Target, a DUF309 domain-containing protein from a Marinimicrobia bacterium: MTKEEKLFNKGIIAFNNRQFYDAHEFWEDLWLNYKLEDAKFVQGLIQLAVSYFHFFNKNLNGARSMMKKCLTKFEPYQRVRGVDVISLKTQIIRVQNYFNEIEDTSIIEDSYIIILKVIHE

Starting binder, a 117-residue nanobody (VHH): QVQLQESGGGLVQPGGSLRLSCAASGSIALYNLAGWYRQAPGKQREPVAISYRGRPDTYAEPVKGRFTISRDNAQNKVYLQMNSLKPEDTAVYYCWLGSRALGDESWGQGTQVTVSS

Computed backbone of the complex, before any changes:
Amino acid sequence: MTKEEKLFNKGIIAFNNRQFYDAHEFWEDLWLNYKLEDAKFVQGLIQLAVSYFHFFNKNLNGARSMMKKCLTKFEPYQRVRGVDVISLKTQIIRVQNYFNEIEDTSIIEDSYIIILKVIHE
Amino acid sequence: QVQLQESGGGLVQPGGSLRLSCAASGSIALYNLAGWYRQAPGKQREPVAISYRGRPDTYAEPVKGRFTISRDNAQNKVYLQMNSLKPEDTAVYYCWLGSRALGDESWGQGTQVTVSS
Repeated sequence: MTKEEKLFNKGIIAFNNRQFYDAHEFWEDLWLNYKLEDAKFVQGLIQLAVSYFHFFNKNLNGARSMMKKCLTKFEPYQRVRGVDVISLKTQIIRVQNYFNEIEDTSIIEDSYIIILKVIHE
Repeated sequence: QVQLQESGGGLVQPGGSLRLSCAASGSIALYNLAGWYRQAPGKQREPVAISYRGRPDTYAEPVKGRFTISRDNAQNKVYLQMNSLKPEDTAVYYCWLGSRALGDESWGQGTQVTVSS
């Protein structure tokens, strides 16, 4: 497994364990230090992690801003690195609508916290 | 986005020192760039000191060796230590945070530094 693949996978594991700061760190290291054909996809992942980081740190405006930005970054993709981006975009839209409807960050149902599935075929 | 508020500016004689402080309304740990800019009357805002996480800090040539930028991520603060101040350092000083990955930046409101006899 390459250093690039290890960074990507560490980000996935951290994100799915709600370690959003760590996920962003792993993916930012990847994004800054490697020439990536899918740089926008990785940037979208960074922004998605940071959206949740803001949410759980009581920064609803930051959460909203990053959720909107990440959706834009995912637009050109359908499937990348074993991630179904079509499905991911649908989930992000649902979370984005939820973030725009609430007034604070006091509660969130688990169904609004995305789990990234990586499936290689 | 975090909100930024500077403090520590004021009037000081040439050769004196000031320490500028920048308080952030939230976590600054997400921003790999932090900095101080300044704007003198009638001039464009220019960078003074930039901290890039994981890399050496950079400074404008006129302030090298006199100014030191630092961060405190735990307290969400950015600092600028200014020593050996000169009249040409007179400006409004702005705190700044940035991230290329987030496509995001925040600016403070500015604090006046006046170096005069």

The site lay on the target's helices. Binder CDR1 met a largely aromatic patch of Tyr21, His24, Val50 and Phe53, while Arg53 of CDR2 paired with target Glu25 and Glu28. CDR3 rested on target Trp31, Ile46, Val50 and Met66 and made backbone hydrogen bonds to Gln43, Gln47 and Lys69. Numbering runs sequentially along each chain and follows no antibody scheme.

All structures and outcomes here were computed predictions, not laboratory measurements. Each mutant was made from, and compared with, the best design up to that point, called the baseline.

## N32Y

Binder Asn32, in CDR1, only grazed target Glu28 and Leu32. Incorporating N32Y was predicted to leave affinity about the same, so it was not kept. The tyrosine lay against Leu32, and binder Ala101 gained contact with Glu28, but this extra packing apparently added little.

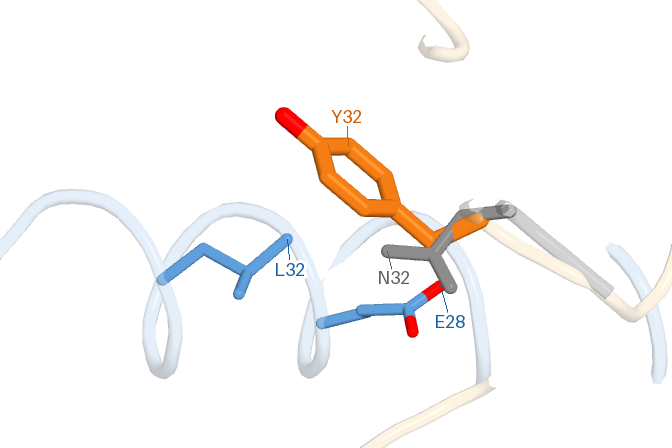
N32Y, with the old side chain in gray, the new one in orange, and target Glu28 and Leu32 in blue. Here and below, any dashes link polar atoms that lie close in one sampled model; the description keeps to bonds found in a majority of the models.

## D104W

Binder Asp104, in CDR3, made only marginal contact with target Lys69. Relative to the baseline, D104W was expected to bind worse, and it was dropped. The tryptophan reached target His54 and Met66, and CDR1 gained hydrogen bonds to Tyr21 and Glu28. However, binder Leu102 lost its contact with Met66, and Gly103 its backbone bond to Lys69. The large ring may have displaced its neighbours from more valuable interactions.

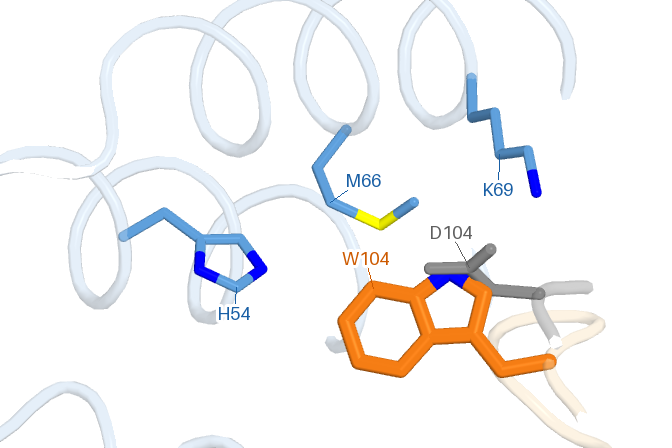
D104W with target His54, Met66 and Lys69.

## L102W

Binder Leu102, in CDR3, sat against target Val50 and Met66 and formed a backbone hydrogen bond to Lys69. The modelled interaction of the L102W mutant lost much of the baseline's strength, and leucine stayed. No reliable bound arrangement emerged, so the new contacts were unknown. Tryptophan may simply have been too large for the space.

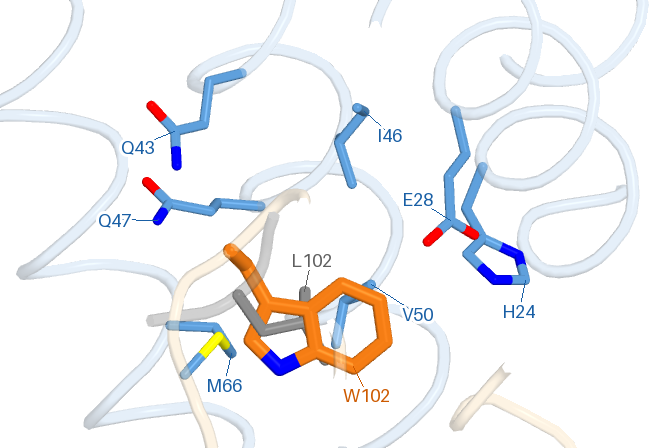
L102W amid target residues including Ile46, Gln47, Val50 and Met66.

## D104E

This replacement added one methylene to binder Asp104, which had just brushed target Lys69. Introducing D104E increased predicted affinity, and the mutant became the baseline. Glu104 lay against target Met66, with no contacts lost elsewhere. The longer, flexible side chain probably reached the methionine without disturbing the loop as tryptophan had.

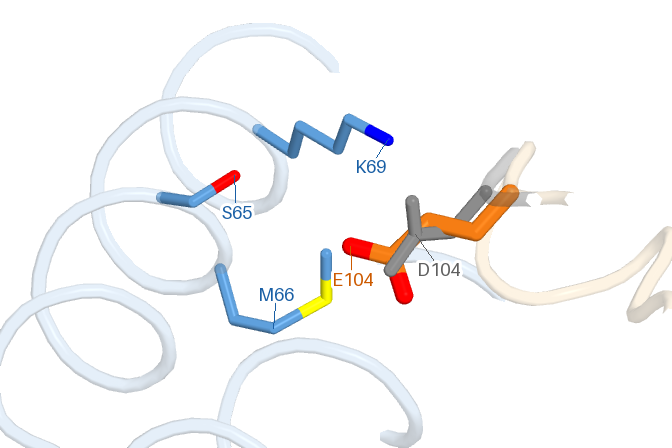
D104E with target Ser65, Met66 and Lys69.

## S99D

Binder Ser99, in CDR3, lightly touched target Glu28. Incorporating S99D was predicted to reduce affinity, so serine was retained. The new carboxylate sat close to that of Glu28, and binder Leu30 lost its packing against target Tyr21. Repulsion between the two acids was the likely cause, perhaps shifting CDR1 as well.

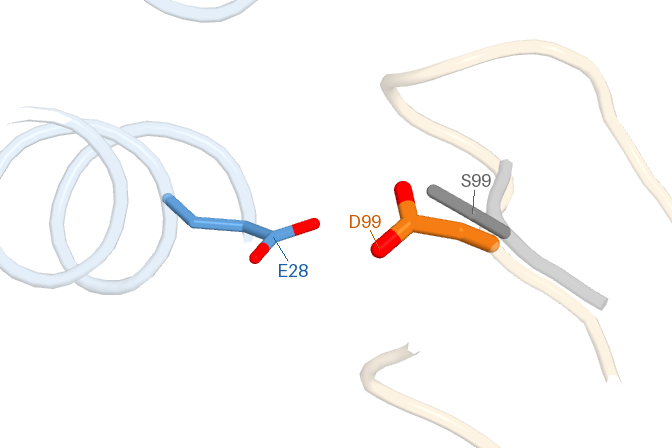
S99D with target Glu28.

## G103S

Binder Gly103, in CDR3, made a backbone hydrogen bond to target Lys69. Relative to the baseline, G103S was expected to bind about equally well, and it was not adopted. Serine kept that bond and added no contact. The position evidently did not require glycine, though a short side chain seemed to have nothing useful within reach.

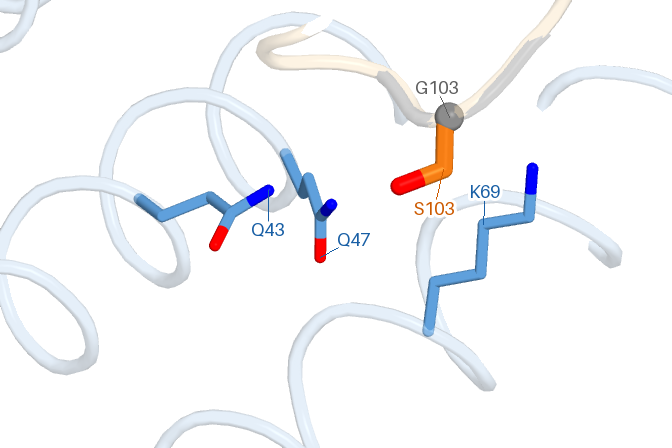
G103S with target Gln43, Gln47 and Lys69.

## G103Y

Here an aromatic residue replaced binder Gly103, whose contact was the backbone bond to target Lys69. The computed interaction of the G103Y mutant was far weaker than the baseline's, and it was discarded. Tyrosine leaned on target Gln43 and Lys73, but the bond to Lys69 was gone. Accommodating the rigid ring probably pulled the loop out of position.

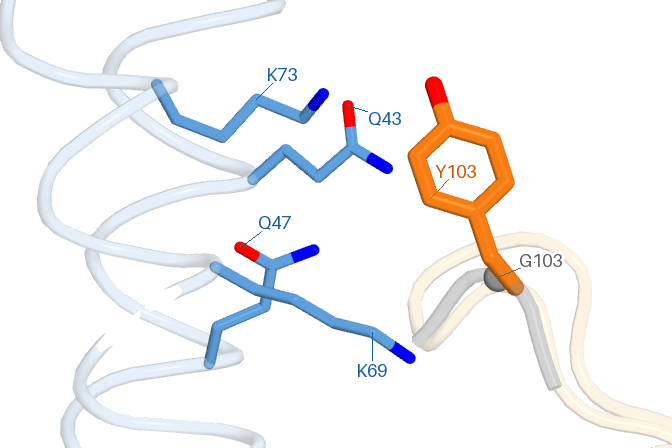
G103Y with target Gln43, Gln47, Lys69 and Lys73.

## L102V

This replacement shortened binder Leu102, which touched target Val50 and Met66 and hydrogen-bonded to Lys69. Introducing L102V sharply decreased predicted affinity, so the baseline stood. The mutant could not be placed on the target with confidence. Valine, shorter and branched nearer the backbone, may have failed to fill the space that leucine occupied.

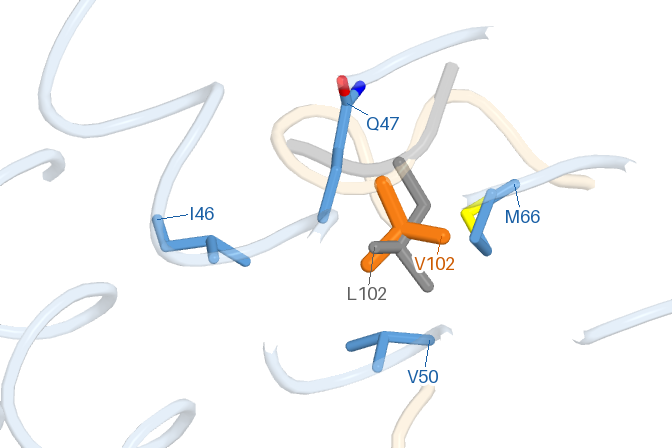
L102V with target Ile46, Gln47, Val50 and Met66.

## Y52G

Binder Tyr52, in CDR2, made glancing contact with target Leu32. Incorporating Y52G was not predicted to alter affinity appreciably, and tyrosine stayed. Glycine had no consistent contact with the target. That the whole ring could be removed suggested it contributed little.

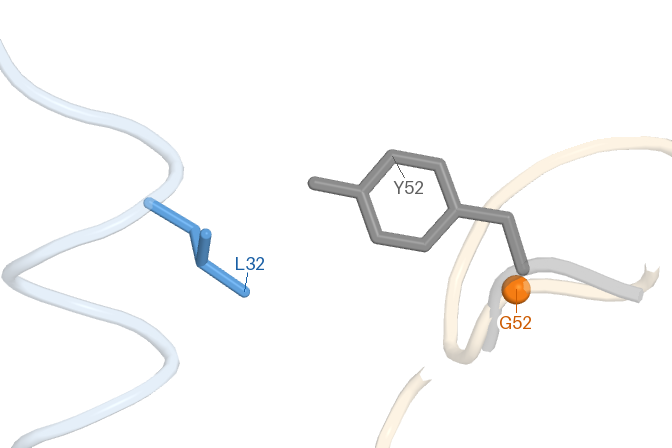
Y52G with target Leu32.

## R100V

Binder Arg100, in CDR3, lay against target Trp31. Relative to the baseline, R100V was expected to bind more weakly, and it was set aside. Valine still touched Trp31, so the contacts alone did not explain the loss. A long, positively charged side chain may suit the indole ring better than a small hydrophobic one.

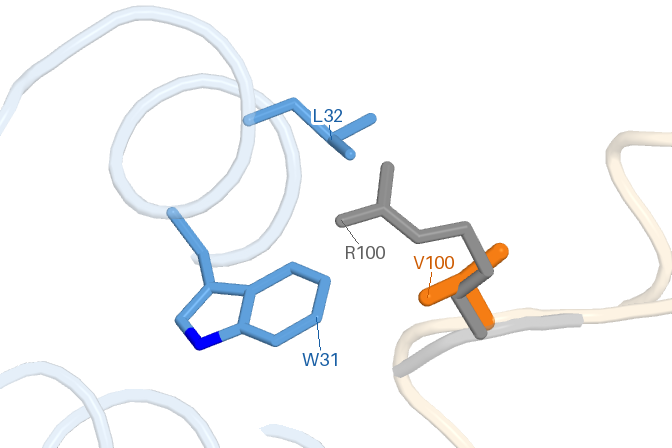
R100V with target Trp31 and Leu32.

## Y52H

A smaller, more polar ring replaced binder Tyr52, which had skimmed target Leu32. The modelled interaction of the Y52H mutant kept roughly the baseline's strength, and it was not carried forward. Histidine found no steady partner, and binder Leu30 lost contact with target His24 at little apparent cost. As with glycine, the result suggested that position 52 was peripheral.

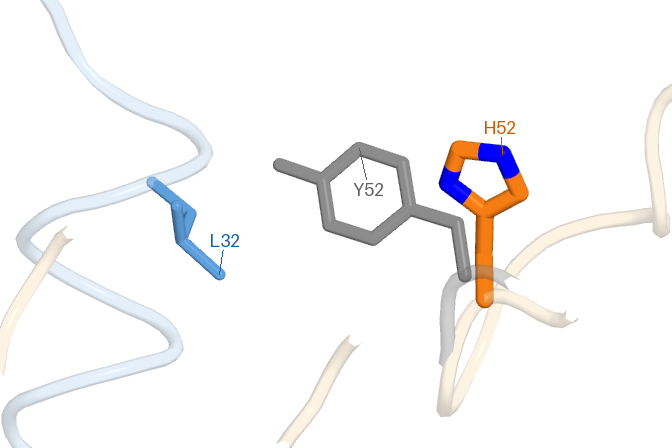
Y52H with target Leu32.

## L102F

Phenylalanine took the place of binder Leu102, which was seated on target Val50 and Met66 with a backbone bond to Lys69. Introducing L102F greatly decreased predicted affinity, and it was rejected. The bound structure was too uncertain to yield contacts. With tryptophan, valine and phenylalanine all faring badly, the site appeared to need leucine's size and shape as well as its hydrophobicity.

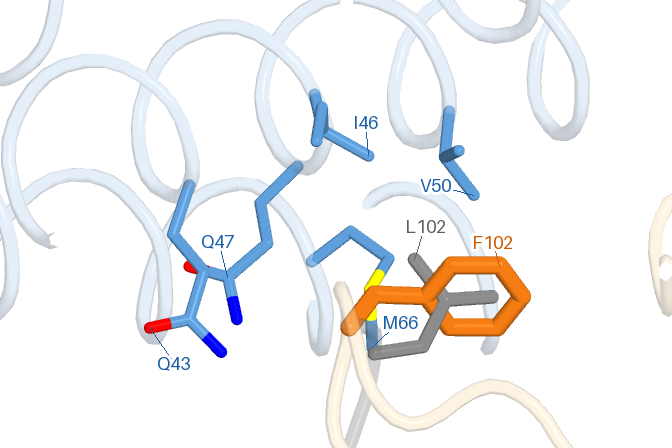
L102F with target Gln43, Ile46, Gln47, Val50 and Met66.

## A29D

Binder Ala29, in CDR1, rested on target Tyr21. Incorporating A29D was predicted to make little difference to affinity, so the baseline was unchanged. Aspartate touched the same ring and gained no other partner. The position was perhaps exposed enough to keep the charge solvated.

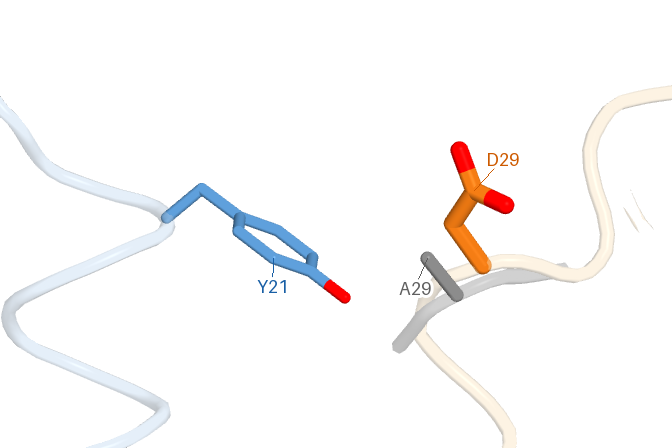
A29D with target Tyr21.

## A29I

This replacement put a larger hydrophobic residue where binder Ala29 met target Tyr21. Relative to the baseline, A29I was expected to bind better, and it was carried forward alongside D104E. Isoleucine kept the Tyr21 contact and also reached target Phe53. Spanning both rings probably buried more nonpolar surface than alanine or aspartate could.

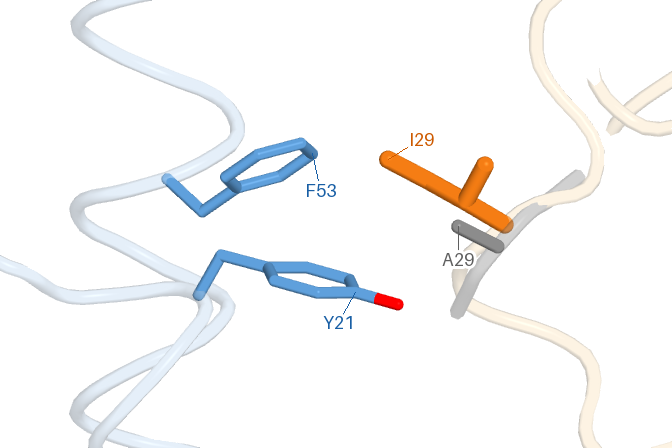
A29I with target Tyr21 and Phe53.

## G103E

Binder Gly103 still offered only its backbone bond to target Lys69. The computed interaction of the G103E mutant gained strength over the baseline, and it became the new baseline. Glutamate preserved that bond while adding a hydrogen bond to target Gln47 and a salt bridge with Lys73. It seemed long enough to reach partners that serine could not, and flexible enough to spare the bond that tyrosine had lost.

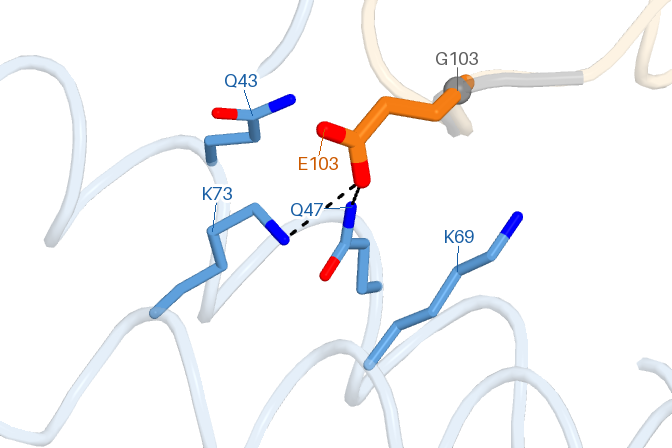
G103E with target Gln43, Gln47, Lys69 and Lys73.

## G54K

Binder Gly54, in CDR2, had no persistent contact with the target. Introducing G54K left predicted affinity essentially unchanged, and it was not kept. The lysine formed a salt bridge with target Asp29. At the rim of the site, competition from water and the cost of ordering a long side chain may have offset that attraction.

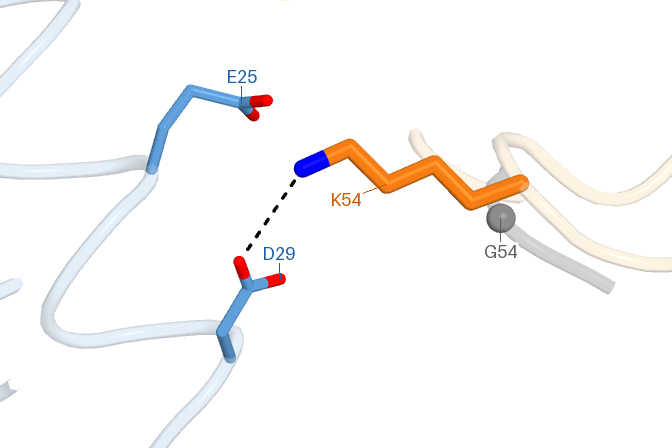
G54K with target Glu25 and Asp29.

## Final design

The best design combined A29I, G103E and D104E: QVQLQESGGGLVQPGGSLRLSCAASGSIILYNLAGWYRQAPGKQREPVAISYRGRPDTYAEPVKGRFTISRDNAQNKVYLQMNSLKPEDTAVYYCWLGSRALEEESWGQGTQVTVSS

It was predicted to bind far better than the starting nanobody, and its interface was modelled with confidence.

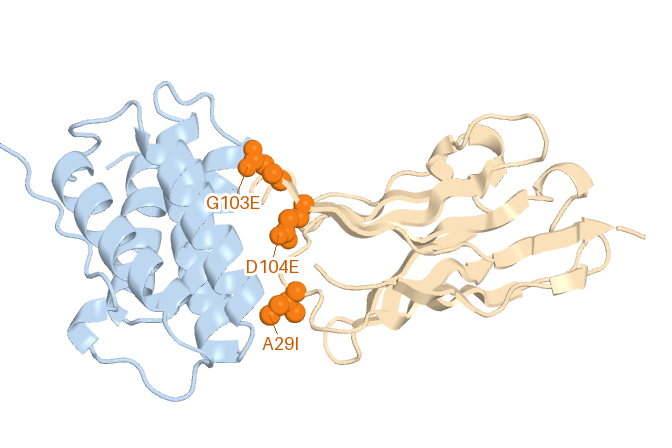
The final complex, with the target in pale blue, the binder in pale orange, and the side chains changed by A29I, G103E and D104E as orange spheres.

## What the target wanted

The predictions favored an interface built around binder CDR3. Leucine was preferred at 102, against target Val50 and Met66, and arginine over valine at 100, against Trp31. Binder Ala101, which was never varied, touched target Glu28, Trp31 and Ile46 and made backbone bonds to Gln43 and Gln47. Glutamate suited both 103, where it engaged target Gln47 and Lys73, and 104, where it reached Met66. In CDR1, the predictions favored an aliphatic side chain at 29 large enough to span target Tyr21 and Phe53, next to binder Leu30 on the same patch.

They argued against aromatic residues or valine at binder position 102, bulky rings at 103 or 104 that cost the backbone bond from 103 to target Lys69, and an acid at 99 beside target Glu28. The replacements tried at binder positions 32, 52 and 54 made little difference. Each predicted gain came from a side chain that reached a nearby partner while leaving the main existing contacts in place.